# Designing a minibinder against Vibrio TolA

The target is TolA from Vibrio, a protein that helps maintain the integrity of the bacterial cell envelope.

Target sequence: MLRWMLAISILCTWVVHANEPMAEQQKEQKQAIERTLSPMELTFEAQRWGAIYTQLISQNLPDQSEYKGEVCRVNIRLHPSGSVRRVANLPPPPNKKSTNQELLCNDVFLTVYRLKRFPMPKQANLKEKLQNINLTVTP

Its binding site centers on a helical stretch from Glu102 to Arg114, which mixes hydrophobic, polar and charged side chains. A target loop spanning Pro62 to Tyr67 and the strand residue Asn89 complete the site.

The binder is a 75-residue miniprotein that meets this surface with its second, third and fourth helices.

Starting binder sequence: SAEEAEEEGLKELAEEVAKEVGDEEEVLEFLRRMREYIKYFLETGDRSPLEEFVKNAGLSPEQYAQLADRIVANI

Each trial makes one mutation in the current lead, the best binder so far, beginning with this starting design. All structures and outcomes here are computed predictions, and none has been tested experimentally.

## 1. Gly45→Tyr

Gly45 lies in a binder loop and only grazes the target's Pro62 and Arg114. According to the prediction, the Gly45→Tyr variant binds the target worse than the current lead.

No reliable bound arrangement emerges, so its contacts are unknown. The loop may lack room for a ring, or may need a backbone shape that glycine adopts most easily.

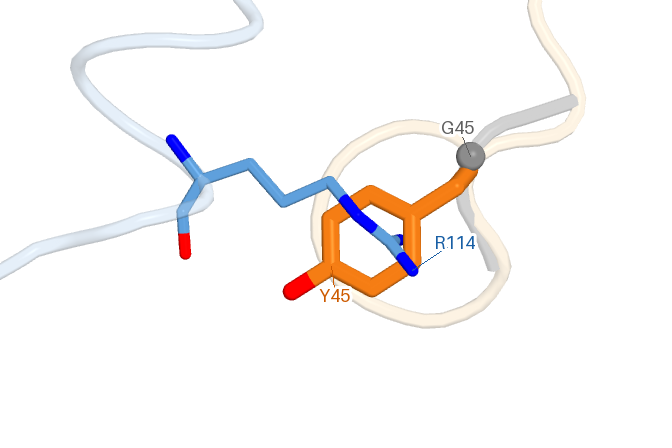
Gly45→Tyr is overlaid on the lead's pose beside target Arg114, with the old residue in gray, the new side chain in orange and the target in blue. Dashes in these pictures mark polar contacts in a single prediction; the text follows the consensus of the predictions, so the two can differ.

## 2. Tyr64→Gln

Tyr64, on the binder's fourth helix, rests against the target's Asn106. Once Tyr64→Gln is introduced, the design is predicted to become a weaker binder.

Its placement on TolA is uncertain. Glutamine can still form hydrogen bonds, so the missing ingredient may be the broad, flat packing surface of the ring.

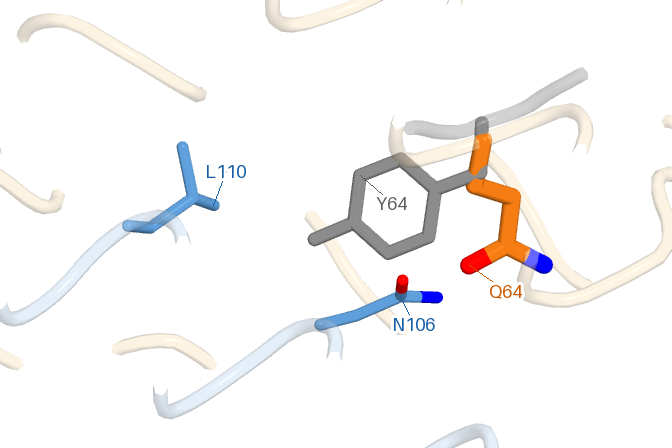
Tyr64→Gln is overlaid on the lead's pose, with target Asn106 and Leu110.

## 3. Glu51→Asn

Glu51, on the binder's third helix, sits near another negative charge, the target's Glu66. The computed result for Glu51→Asn is weaker binding to the target.

Removing a repulsion would ordinarily help, so the starting contacts do not explain this loss, and the variant gives no dependable structure of the complex to inspect.

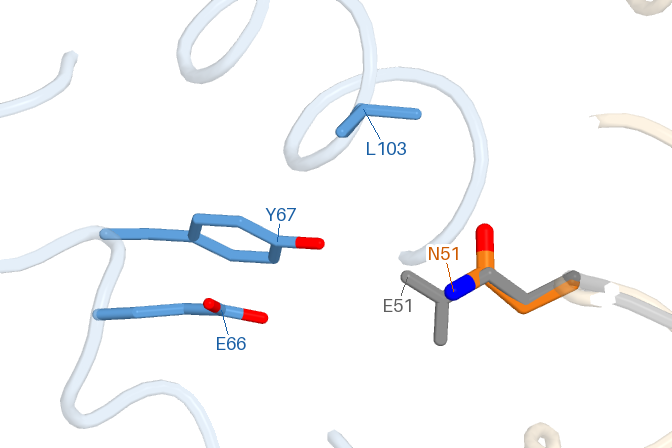
Glu51→Asn is overlaid on the lead's pose, with target Glu66, Tyr67 and Leu103.

## 4. Arg47→Tyr

Arg47, on the binder's third helix, lies against the target's Pro62 and Asp107 and forms a salt bridge with the latter. It also hydrogen-bonds to the target's Tyr67 and Asp63 backbone. The Arg47→Tyr variant is expected to bind less tightly than the current lead.

The variant cannot be placed with confidence. Tyrosine has no positive charge, and its lone hydroxyl probably cannot serve all of arginine's partners.

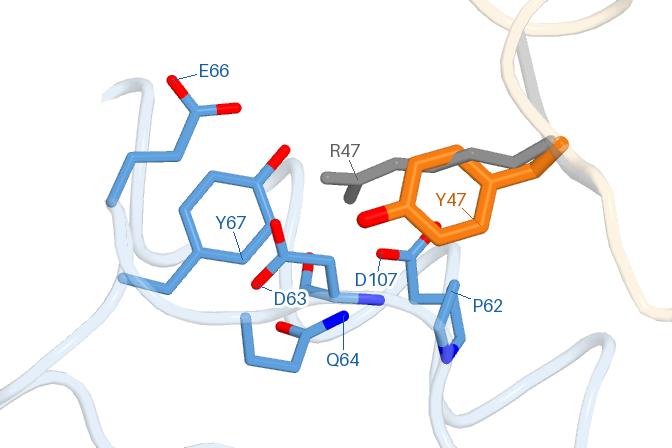
Arg47→Tyr is overlaid on the lead's pose, with target residues including Pro62, Asp63, Tyr67 and Asp107.

## 5. Phe41→His

Phe41, on the binder's second helix, nestles against the target's Pro62 and Leu110. Against the current lead, Phe41→His likely loses on predicted binding.

No clear binding mode appears. Histidine is smaller and more polar than phenylalanine, and presumably fits these two nonpolar neighbors less well.

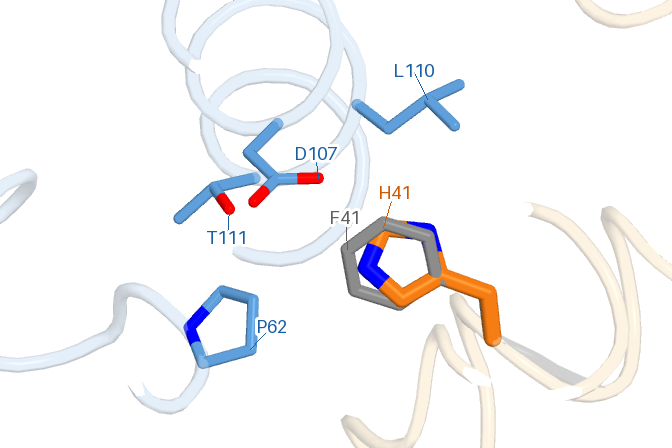
Phe41→His is overlaid on the lead's pose, with target Pro62, Asp107, Leu110 and Thr111.

## 6. Asp69→Gly

Asp69, on the binder's fourth helix, has three target partners: it forms a salt bridge with Arg86, touches Phe109 and hydrogen-bonds to Tyr113. Following Asp69→Gly, the binder is predicted to bind about as strongly as before.

Glycine keeps only a faint contact with target Phe109. The lost polar bonds may bring little net benefit, since water competes for such groups. The starting design remains the lead.

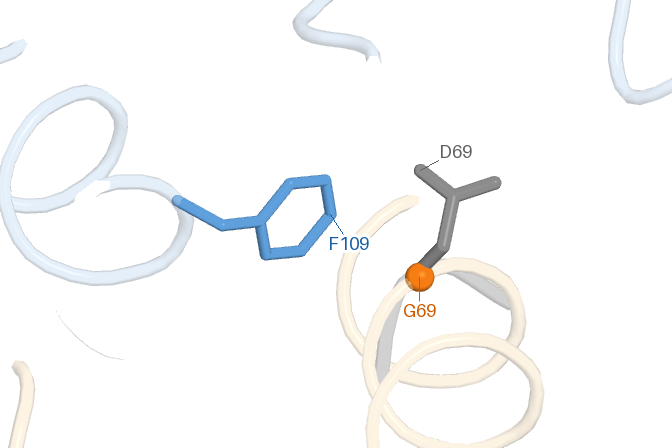
Asp69→Gly is shown beside target Phe109, with the lead overlaid on the variant's pose.

## 7. Gly45→Glu

The binder's loop residue Gly45 is in marginal contact with the target's Pro62 and Arg114. According to the prediction, the Gly45→Glu variant binds worse than the current lead.

Glutamate could in principle pair with target Arg114, but no trustworthy pose supports that. Both an aromatic and an acidic replacement lose here, which suggests a need for glycine's small size or backbone freedom.

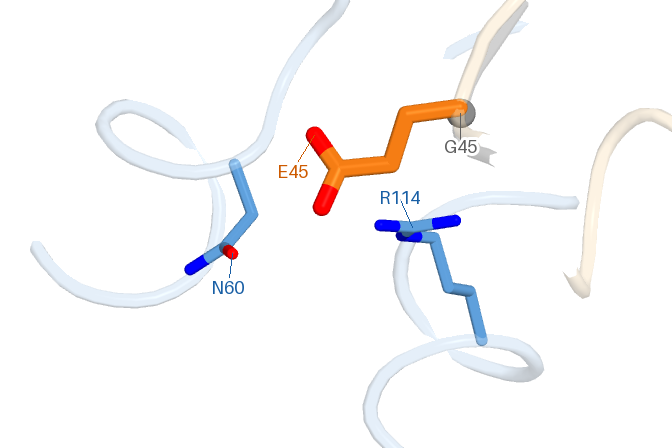
Gly45→Glu is overlaid on the lead's pose, with target Asn60 and Arg114.

## 8. Arg47→Phe

The binder's Arg47 links the target's helical Asp107 with its loop residues Pro62, Asp63 and Tyr67. Once Arg47→Phe is introduced, the design becomes a weaker binder in the prediction.

Its bound position is unresolved. Phenylalanine offers packing but neither a charge nor side-chain hydrogen bonds, so packing alone seems insufficient here.

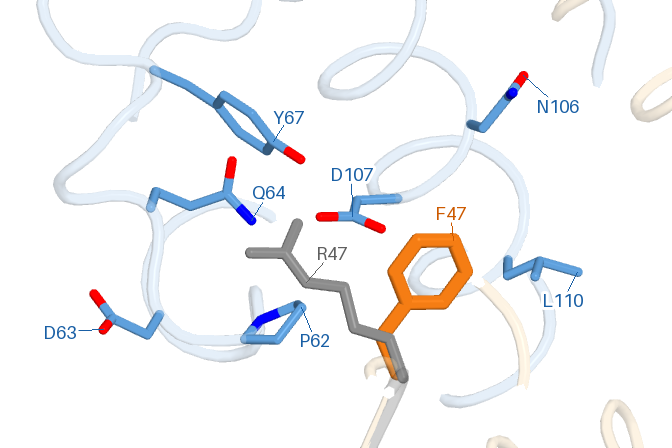
Arg47→Phe is overlaid on the lead's pose, with target residues including Pro62, Asp63, Tyr67 and Asp107.

## 9. Ala68→Arg

Ala68, on the binder's fourth helix, touches the target's Phe109. The computed result for Ala68→Arg is far tighter binding to the target.

The arginine lies against target Phe109 and Leu110 and hydrogen-bonds to target Asn89 and Asn106. Its hydrocarbon stem and polar tip probably suit this mixed surface, reaching partners that alanine cannot. Elsewhere, binder Leu42 gains contact with target Leu110, while binder Glu62 forms a salt bridge with target Lys97 but approaches the like charge of target Glu102. This variant becomes the current lead.

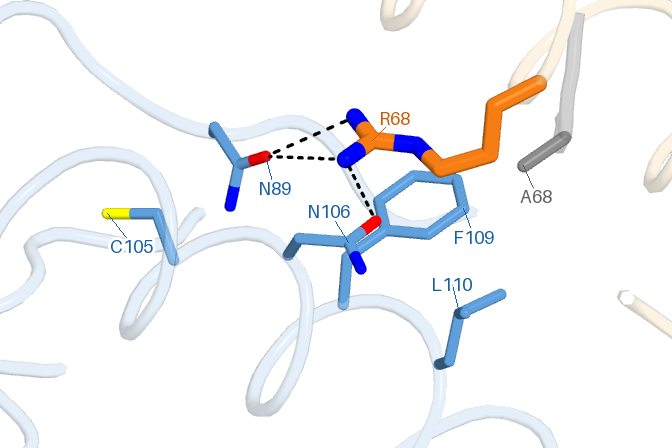
Ala68→Arg is shown with target Asn89, Cys105, Asn106, Phe109 and Leu110.

## 10. Phe41→Trp

In the new lead, binder Phe41 still sits against the target's Pro62 and Leu110. The Phe41→Trp variant is expected to bind far less tightly than the current lead.

No convincing complex emerges. Tryptophan's double ring may be too bulky, and together with the histidine result this suggests a spot matched to phenylalanine in both size and nonpolar character.

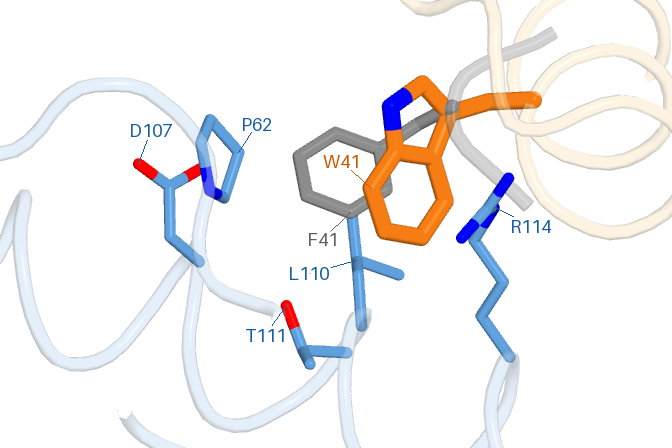
Phe41→Trp is shown with target Pro62, Asp107, Leu110, Thr111 and Arg114.

## 11. Arg47→Ala

Binder Arg47 now presses against the target's Pro62, Tyr67 and Asp107, keeping its salt bridge and its hydrogen bond to the target's Asp63 backbone. Against the current lead, Arg47→Ala likely loses on predicted binding.

The alanine touches target Leu110, and the binder shifts. Its Phe41 leaves target Pro62 for Tyr113 and Arg114, its Leu42 loses packing with target Leu110 and Arg114, and its Gly45 gains a backbone hydrogen bond to target Arg114. The binder's Arg47 therefore appears to help hold the wider interface in register.

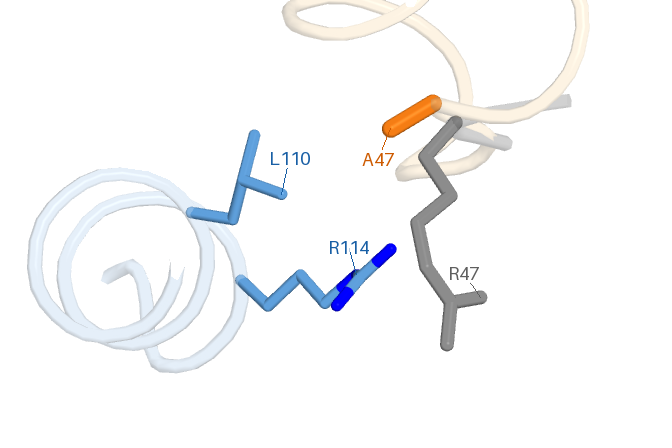
Arg47→Ala is shown with target Leu110 and Arg114, with the lead overlaid on the variant's pose.

## 12. Arg47→Tyr

This mutation is now made in a binder carrying Arg68, where Arg47 still joins the target's Asp107 to the neighboring loop. Following Arg47→Tyr, the binder is predicted to bind far more weakly.

Again the variant has no well-defined placement. The added contacts on the fourth helix apparently cannot make up for losing the charge and hydrogen bonding at position 47.

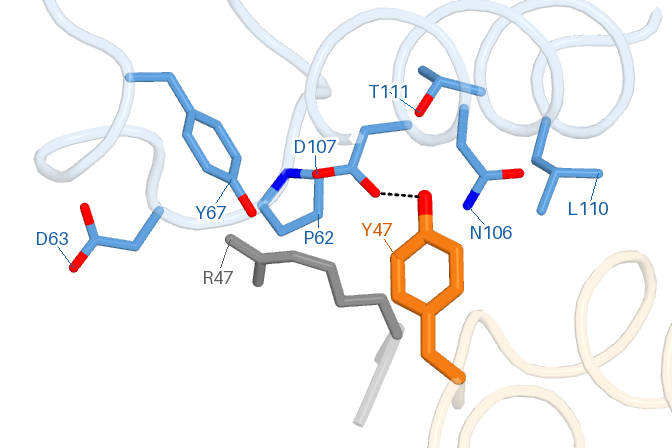
Arg47→Tyr is shown with target residues including Pro62, Asp63, Tyr67 and Asp107.

## 13. Leu42→Asp

Leu42, on the binder's second helix, leans on the target's Leu110, Tyr113 and Arg114, and makes a backbone hydrogen bond to that arginine. According to the prediction, the Leu42→Asp variant binds far worse than the current lead.

Its contacts cannot be assigned reliably. Despite the positive charge nearby, aspartate probably sacrifices hydrophobic packing and pays a penalty for shedding water.

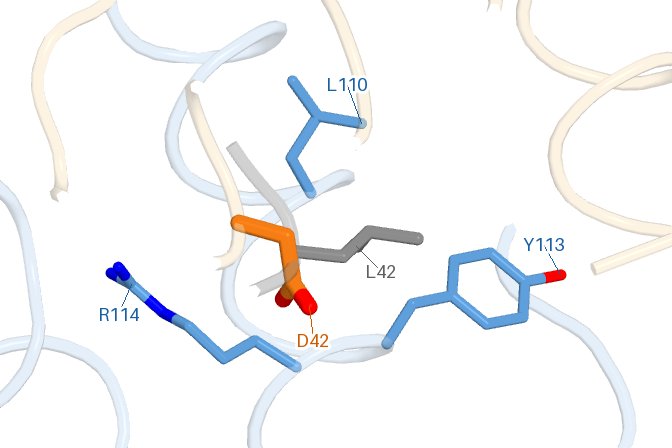
Leu42→Asp is shown with target Leu110, Tyr113 and Arg114.

## 14. Glu51→Arg

In the current lead, Glu51 on the third helix makes no lasting contact with the target. Once Glu51→Arg is introduced, the design is predicted to become a tighter binder.

The arginine forms a salt bridge with target Glu66 and a hydrogen bond to target Tyr67, although binder Glu62 loses its bridge to target Lys97. Positive charge and long reach, both absent from the asparagine tried earlier, plausibly explain the gain. Arg51 joins Arg68 in the lead.

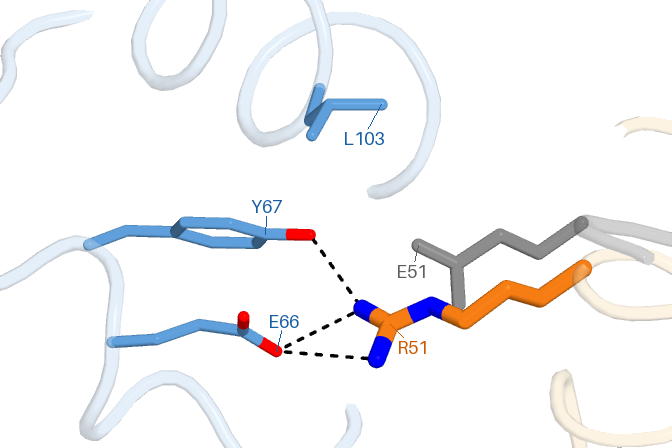
Glu51→Arg is shown with target Glu66, Tyr67 and Leu103.

## 15. Asp69→Gly

Binder Asp69 now touches only the target's Phe109. The computed result for Asp69→Gly in this background is weaker binding.

Glycine merely brushes that ring, while binder Arg68 gains packing against target Asn106. The contacts do not explain why a previously neutral mutation now costs something. Perhaps glycine loosens the helix, which could matter more with Arg68 next door. The lead keeps Asp69.

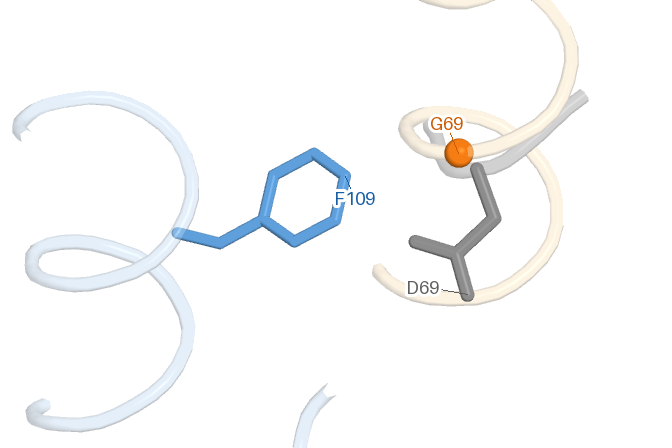
Asp69→Gly is shown beside target Phe109.

## 16. Pro61→Tyr

Pro61, on the binder's fourth helix, contacts the target's Glu102 and Leu103. The Pro61→Tyr variant is expected to bind more tightly than the current lead.

On the target, tyrosine keeps contact with Glu102, gives up Leu103 and adds a hydrogen bond to Asn89. Binder Tyr64 also gains a hydrogen bond to target Asn106. The benefit may come from a ring that packs while carrying its hydroxyl to a more distant partner. The mutation is kept.

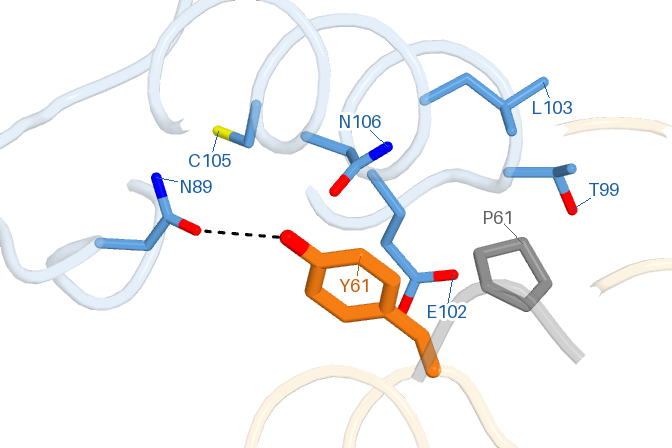
Pro61→Tyr is shown with target residues including Asn89, Glu102, Leu103 and Asn106.

## What TolA wants from a binder

The best design overall carries Glu51→Arg, Pro61→Tyr and Ala68→Arg, and its predicted binding is far better than that of the starting design.

Final binder sequence: SAEEAEEEGLKELAEEVAKEVGDEEEVLEFLRRMREYIKYFLETGDRSPLREFVKNAGLSYEQYAQLRDRIVANI

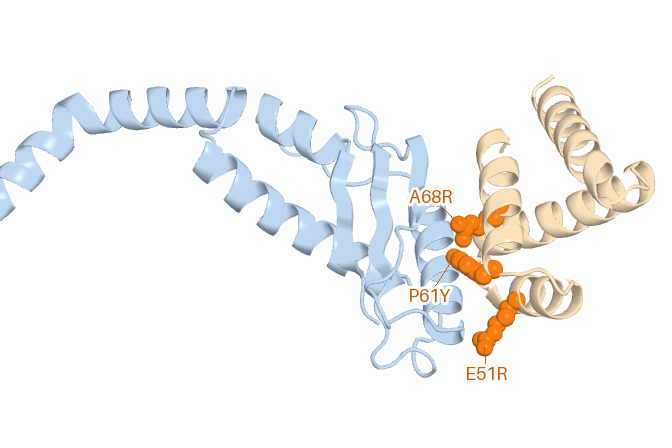
The final complex shows the target in pale blue and the binder in pale orange, with side chains that differ from the start as orange spheres.

The predictions favor a hydrophobic center in which binder Phe41 and Leu42 cover the target's Pro62, Leu110 and Tyr113. Beside it they favor long, positive side chains, with binder Arg47 pairing with target Asp107 and binder Arg51 with target Glu66.

Along the binder's fourth helix, they favor side chains that both pack and hydrogen-bond. Arg68, which brings the largest predicted gain, spans the target's Phe109, Leu110, Asn89 and Asn106. Binder Tyr61 and Tyr64 engage the same pair of asparagines. Binder Val72 adds packing against target Phe109 and Tyr113, though no trial tests its contribution.

In the binder, the predictions argue against histidine or tryptophan at 41, aspartate at 42, large side chains at 45, uncharged replacements at 47, asparagine at 51 and glutamine at 64. Glycine at 69 is tolerated in the starting design but disfavored once Arg51 and Arg68 are present, so a neutral mutation deserves rechecking whenever the interface changes.